Client: My target is ribosome-binding factor A from Polyangiaceae, a bacterial protein that helps the small ribosomal subunit mature.

Target sequence: MGKDRSRSRAGARSGVDADSLFGGTAARKAQRKERQLCRQVQEAVSDALAALRDDVLQDVWVMDVEPAPDASRLAVIVRGGPSSPPDEVVARLERVAGYVRSEVAAAITRKRAPTLTFQVLPPEVAP

Starting design, an 86-residue minibinder: PTPREKLERFERSMETEGRAELRRIIEEAPPDADERLLALLMKYRKEYGQLTAEFFLNGEDELIRRLDAFFNRAERSFIDEYDRNQ

Modelled complex:
């Protein structure tokens, strides 16, 4: 009874090794690479939107980039400038979504670029 | 040149000169083939981005739609042709 309370031992003989169960070296390396990718994408999206020199999009702040659910599909979380309604930000982003994805692909030097989705946060409430 | 002429030149360049370079990479099968494919893709990605930005700022929404449709198909086709021959 007591010997099966160890996660690493009980799961391992059922075809799962301890590194798989407890976030071993390969899983930690994958997480670091995924975080690095998200940071690269955040910078690339910011640069791409600024390069358009659109009065709405140049004021967009990329708050975060998250796997949704993994590195092949990323959620880009943004907030528009104080004068930009969220619906207008969405409309502008939809017109340039292909451009942004392609600029991200060029910046991260990958054969296949992740699919991007945009989440536009509501305006921050001023005090 | 007009915005439409710029788009047509880009489409032609990618499907003629670009496609020919892709096929040379595949046929020669050099040890750095992956790097050469990436350089080819990066070249056209940069040109695509510059055109899209120009068209967006000039209100050329129909040309953006045509450019996006062309580039998404052509880029995927380049990658698929390369992968099919590996």
């Amino acid at each position: 009874m007591g010997k099966d309370r160890s996660r690493s031992r009980a799961g391992a003989r059922s075809g799962v090794d301890a590194d798989s169960l407890f976030g071993g070296t390969a899983a930690r390396k994958a997480q670091r690479k995924e975080r690095q990718l998200c940071r690269q994408v955040q910078e690339a999206v910011s640069d791409a939107l600024a390069a358009l020199r659109d009065d709405v999009l140049q004021d967009v702040w990329v708050m975060d980039v998250e796997p949704a659910p993994d590195a092949s599909r990323l959620a880009v979380i943004v907030r528009g400038g104080p004068s930009s309604p969220p619906d207008e930000v969405v409309a502008r982003l939809e017109r340039v979504a292909g451009y942004v994805r392609s600029e991200v692909a060029a910046a991260i030097t990958r054969k296949r670029a992740p699919t991007l989705t945009f989440q536009v946060l509501p305006p921050e409430v001023a005090p | 040149p007009t915005p439409r002429e710029k788009l047509e030149r880009f489409e032609r360049s990618m499907e003629t000169e670009g496609r020919a370079e892709l096929r040379r990479i595949i046929e020669e099968a050099p040890p750095d083939a992956d790097e050469r494919l990436l350089a080819l893709l990066m070249k056209y990605r940069k040109e695509y981005g510059q055109l899209t930005a120009e068209f967006f700022l000039n209100g050329e929404d129909e040309l953006i739609r045509r450019l996006d449709a062309f580039f998404n198909r052509a880029e995927r086709s380049f990658i698929d042709e390369y992968d099919r021959n590996q």

What is the site like?

Consultant: It combines a helical surface, including the target's Leu52, Arg95, Val96 and Tyr99, with a positively charged loop carrying Arg110, Lys111 and Arg112. The binder meets it with helices 2 and 3. Every structure and outcome here is a computed prediction, with no experimental measurement behind it.

Client: What does I79Q do to the binder?

Consultant: Predicted affinity falls. In helix 3, Ile79 packs against the target's Lys111. Glutamine hydrogen-bonds to that lysine's backbone and rests on Arg112, but binder Leu41 loses Lys111 and binder Phe56 loses the target's Leu57. The new bond may not repay the lost packing.

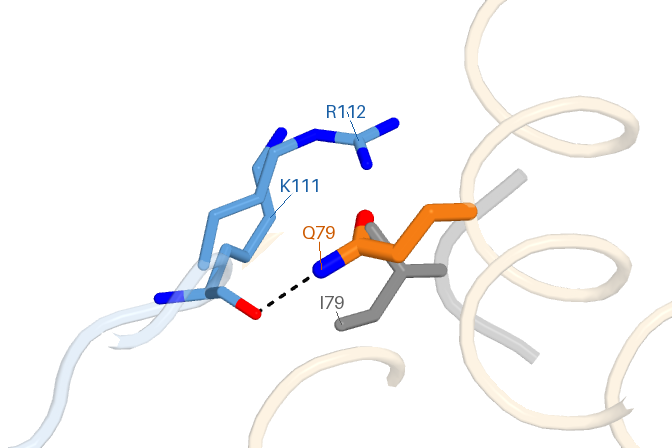
I79Q beside the target's Lys111 and Arg112, with the old side chain gray, the new one orange and target residues blue. Throughout, dashed lines are the polar contacts of just the one model drawn; the text follows the consensus of the predictions, so the two can differ.

Client: And D83P?

Consultant: That variant comes out far behind in the prediction. Asp83, in helix 3, forms salt bridges with the target's Lys111 and Arg112. Proline removes the charge and can disrupt a helix, and the model finds no reliable placement for the binder.

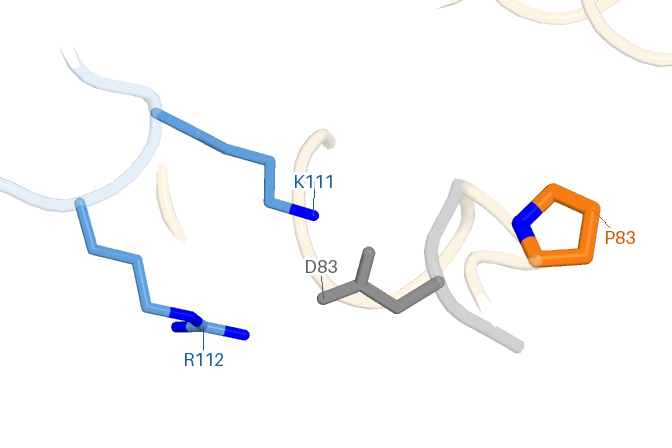
D83P laid onto the earlier pose, near the target's Lys111 and Arg112.

Client: Suppose F56H and D80V go in together.

Consultant: Computed binding goes down sharply. Phe56, in helix 2, sits among the target's Leu52, Asp54, Leu57, Arg95 and Val96, while Asp80 pairs with its Arg112. Histidine is more polar and valine is uncharged, so either could be costly. There is no dependable pose, and the effects cannot be separated.

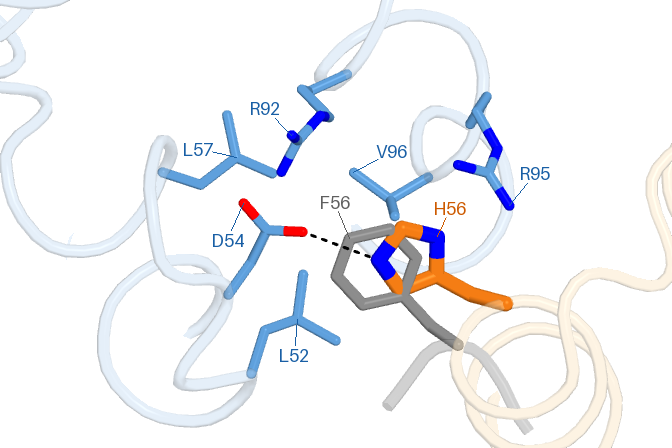
F56H among the target's Leu52, Asp54, Leu57, Arg92, Arg95 and Val96.

Client: How about L38V with D61E?

Consultant: Predicted affinity is about the same. At helix 2's position 38, valine touches the target's Lys111 instead of Thr109 and Arg110. Glu61 preserves Asp61's salt bridge to target Arg95, though Phe56 loses the target's Leu57. The starting design remains the current lead.

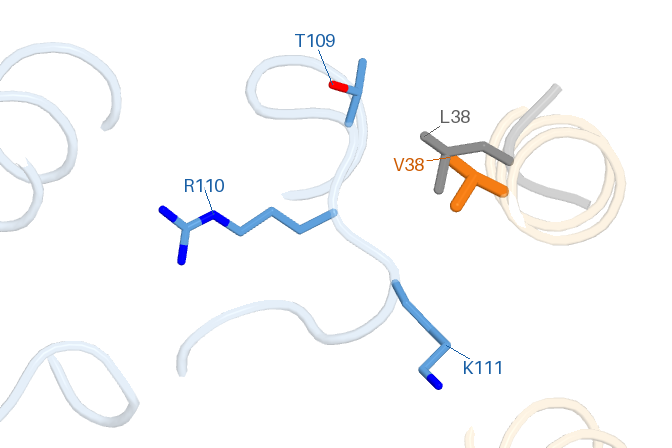
L38V beside the target's Thr109, Arg110 and Lys111.

Client: What happens with D83L?

Consultant: The variant is much less likely to bind, by the model, and its position is unresolved. Leucine suits a helix but cannot pair with the target's Lys111 and Arg112, suggesting that losing the charge matters even without a proline.

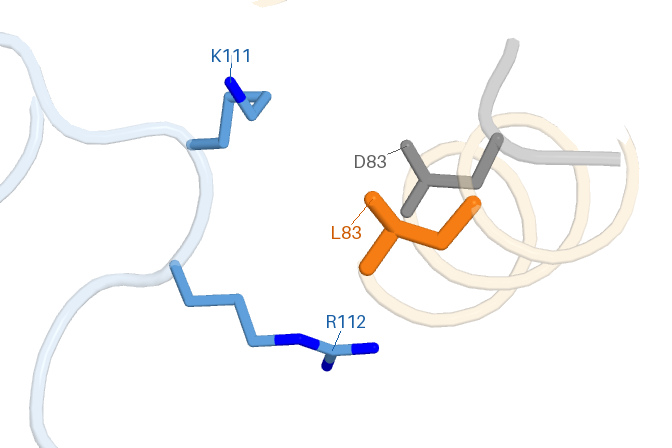
D83L near the target's Lys111 and Arg112.

Client: And L38F?

Consultant: Computed binding is essentially level. The ring only grazes the target loop that leucine packs against. Meanwhile, binder Met42 shifts from the target's Thr109 to Ala106, and Asp61 gains packing on target Arg95. Extra bulk seems to buy nothing.

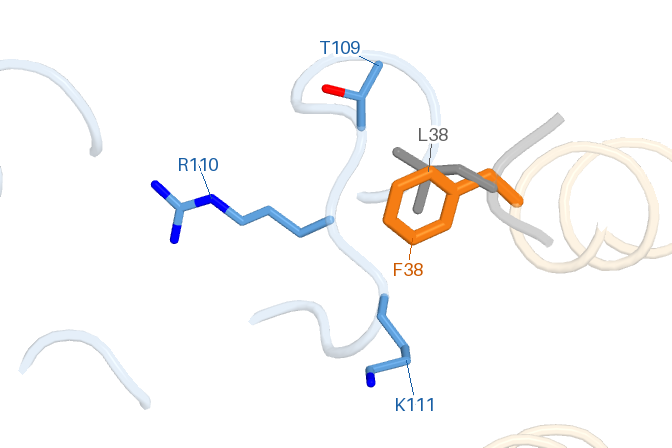
L38F beside the target's Thr109, Arg110 and Lys111.

Client: Where does D68T land?

Consultant: Roughly even in the prediction. Asp68, in helix 3, just brushes the target's Arg95, and threonine just brushes Gly98, so the position looks peripheral. Binder Tyr48 loses its hydrogen bond to Gly98 and Phe56 loses target Leu57, without evident cost.

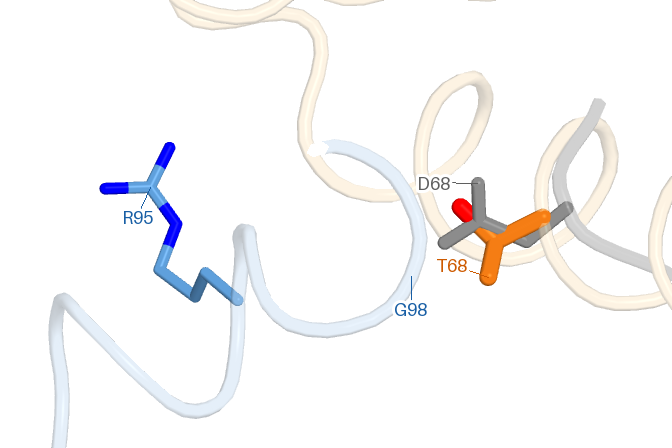
D68T near the target's Arg95 and Gly98.

Client: What about L38E plus L57I?

Consultant: Predicted affinity is far lower, with no trustworthy pose. Glutamate replaces nonpolar packing against the target's Thr109 and Arg110. The binder's Leu57 has only glancing contact with target Leu52 and Arg53, but branched isoleucine could strain its helix. Either substitution could be responsible.

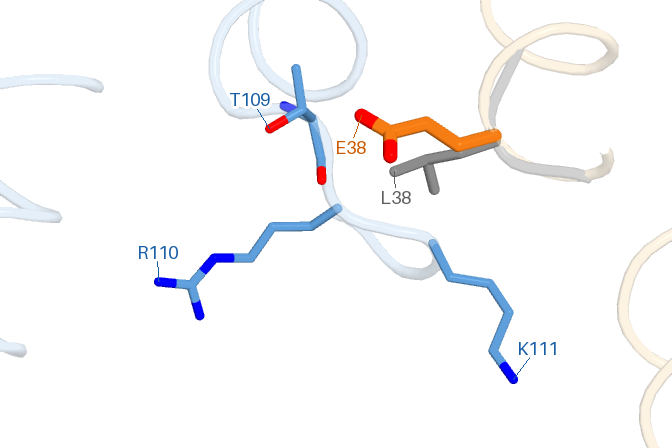
L38E laid onto the earlier pose, near the target's Thr109, Arg110 and Lys111.

Client: How does T52N fare?

Consultant: It comes out ahead in the prediction and becomes the current lead. Thr52, in helix 2, simply packs on the target's Tyr99. Asparagine hydrogen-bonds to the backbone of Arg95, Gly98 and Tyr99, and packs on Val96, Gly98 and Tyr99. Its amide can both donate and accept, which plausibly outweighs binder Tyr48 losing its bond to Gly98.

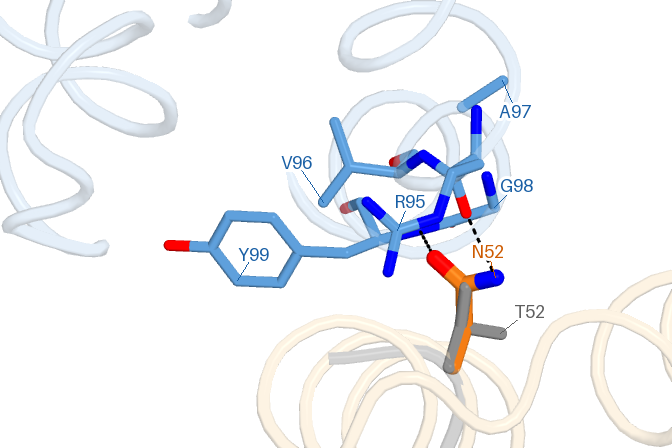
T52N, with the old binder laid onto the new pose, beside the target's Arg95 through Tyr99.

Client: On that background, what do M42Q and Y48E do?

Consultant: Predicted affinity rises, and both carry forward with Asn52. In helix 2, Met42 packs on the target's Ala105 and Ala106, whereas glutamine keeps Ala106 and hydrogen-bonds to its backbone. Glu48 trades tyrosine's packing on target Gly98 for a hydrogen bond to Ser102. Polar partners appear to suit this stretch, though neither substitution can be credited alone.

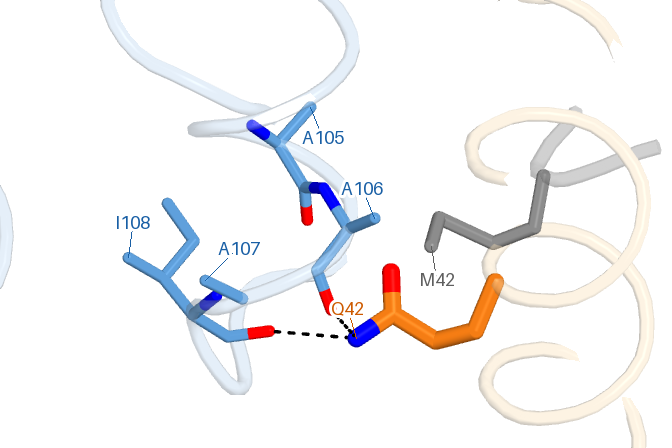
M42Q beside the target's Ala105, Ala106, Ala107 and Ile108.

Client: And D83E?

Consultant: Computed binding goes down from the current lead. Glutamate retains the salt bridges to the target's Lys111 and Arg112, so the contacts do not explain the drop. Perhaps the longer, more flexible side chain costs more to hold still.

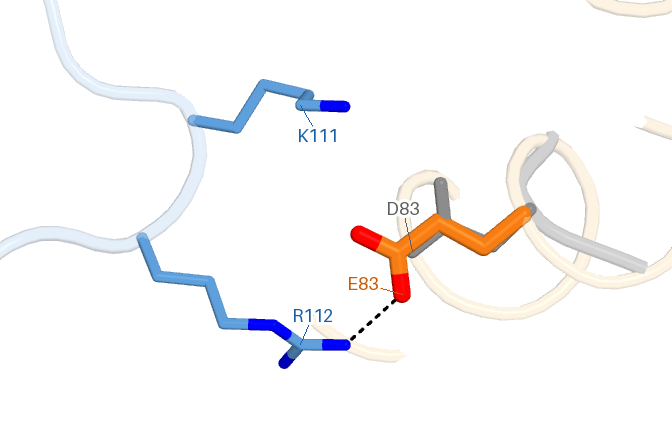
D83E beside the target's Lys111 and Arg112.

Client: What does the binder's L57E give?

Consultant: Much lower predicted affinity. Leucine, in helix 2, hardly reaches the target's Leu52. Glutamate packs on target Arg53 and hydrogen-bonds to its backbone, while binder Arg45 gains a bond to Ala105's backbone. These additions do not account for the loss, although repulsion from the target's nearby Asp54 might.

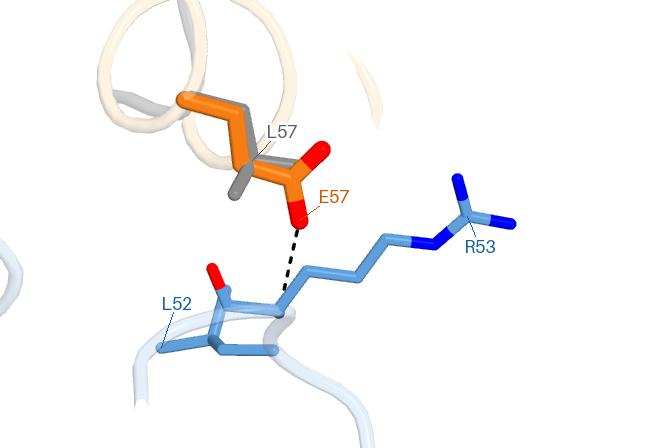
L57E near the target's Leu52 and Arg53.

Client: How do A53I and D83M do together?

Consultant: They come out far behind in the prediction, with no credible binding arrangement. Binder Ala53 lies against the target's Tyr99, where isoleucine may be too large. Methionine removes the charge facing Lys111 and Arg112, which could suffice, judging by D83L.

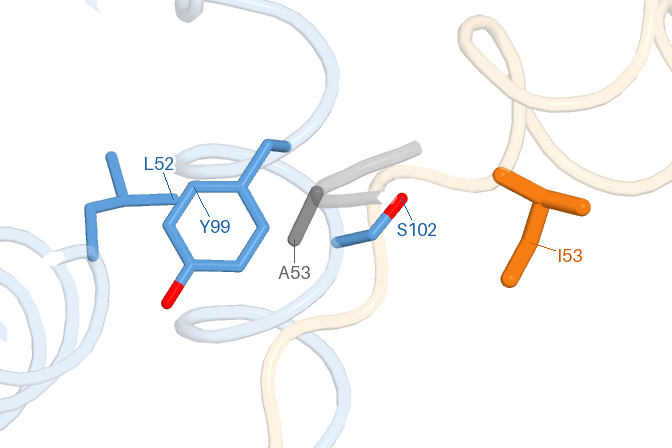
A53I laid onto the earlier pose, near the target's Leu52, Tyr99 and Ser102.

Client: And F56Y?

Consultant: Predicted affinity hardly moves, so the current lead keeps phenylalanine. Tyrosine still packs on the target's Asp54, Arg95 and Val96 and adds a hydrogen bond to Asp54, but gives up Leu52 and a backbone hydrogen bond to Arg95. The exchanges seem to cancel.

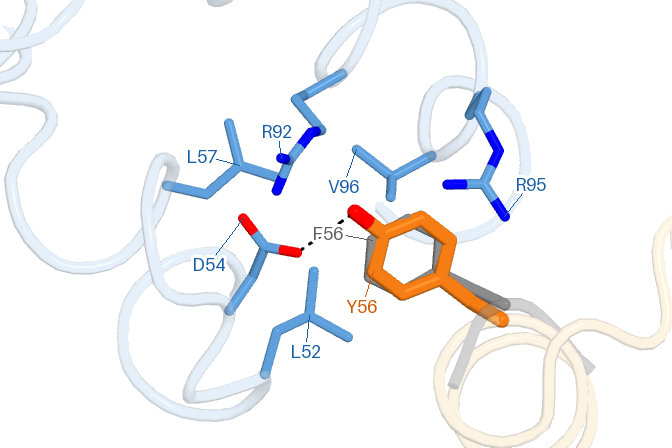
F56Y among the target's Leu52, Asp54, Leu57, Arg92, Arg95 and Val96.

Client: What about E48K?

Consultant: By the model, this variant is far less likely to bind, and its pose is uncertain. Lysine cannot accept a hydrogen bond from the target's Ser102 as glutamate can, and it brings positive charge toward an arginine-rich surface, which probably repels it.

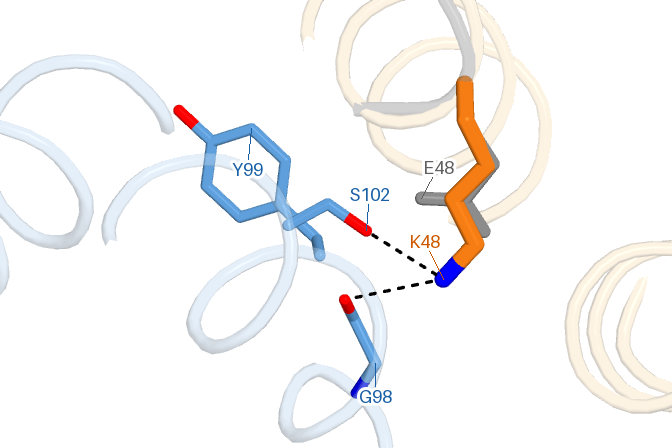
E48K near the target's Gly98, Tyr99 and Ser102.

Client: And L38I?

Consultant: Computed binding goes up, making this the current lead. Isoleucine keeps leucine's packing on the target's Thr109 and Arg110 and adds Lys111, so its shape may fit the loop more closely. Binder Arg45 also gains a bond to Ala105's backbone, though L57E shows that this guarantees nothing.

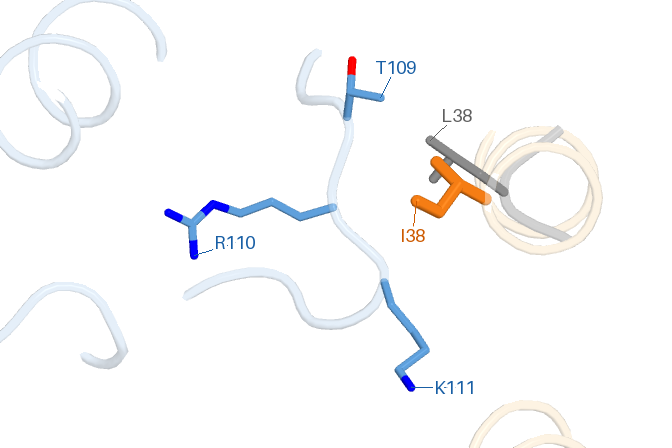
L38I against the target's Thr109, Arg110 and Lys111.

Client: Which design is best overall?

Consultant: The one combining L38I, M42Q, Y48E and T52N. It comes out far ahead of the start in the prediction, with a confidently modelled interface.

Final sequence: PTPREKLERFERSMETEGRAELRRIIEEAPPDADERLIALLQKYRKEEGQLNAEFFLNGEDELIRRLDAFFNRAERSFIDEYDRNQ

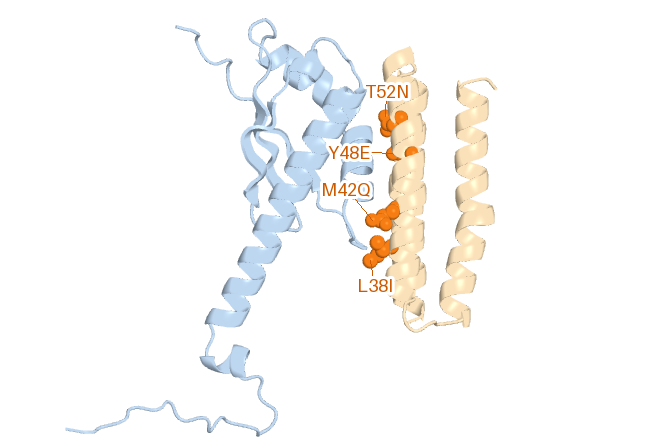
The final complex, with the target pale blue, the binder pale orange and side chains that differ from the start as orange spheres.

Client: So what does this target want from a binder?

Consultant: At the target's basic loop, the predictions favor aspartate at binder position 83, even over glutamate, with nonpolar packing from Leu37, Ile38, Leu41 and Ile79. Binder Arg45 hydrogen-bonds to the backbone there.

Along the target helix, they favor the binder's polar Gln42, Glu48 and Asn52. Individual bonds are less certain: in the final model, Gln42 bonds to target Ile108's backbone, and Asn52 only packs on Tyr99. Binder position 56 suits phenylalanine or tyrosine against the patch around target Val96, with an acid at 61 facing Arg95.

The predictions disfavor an uncharged residue at binder position 83, lysine at 48, glutamate at 57 and glutamine at 79. As the last two show, an added hydrogen bond does not ensure higher predicted affinity.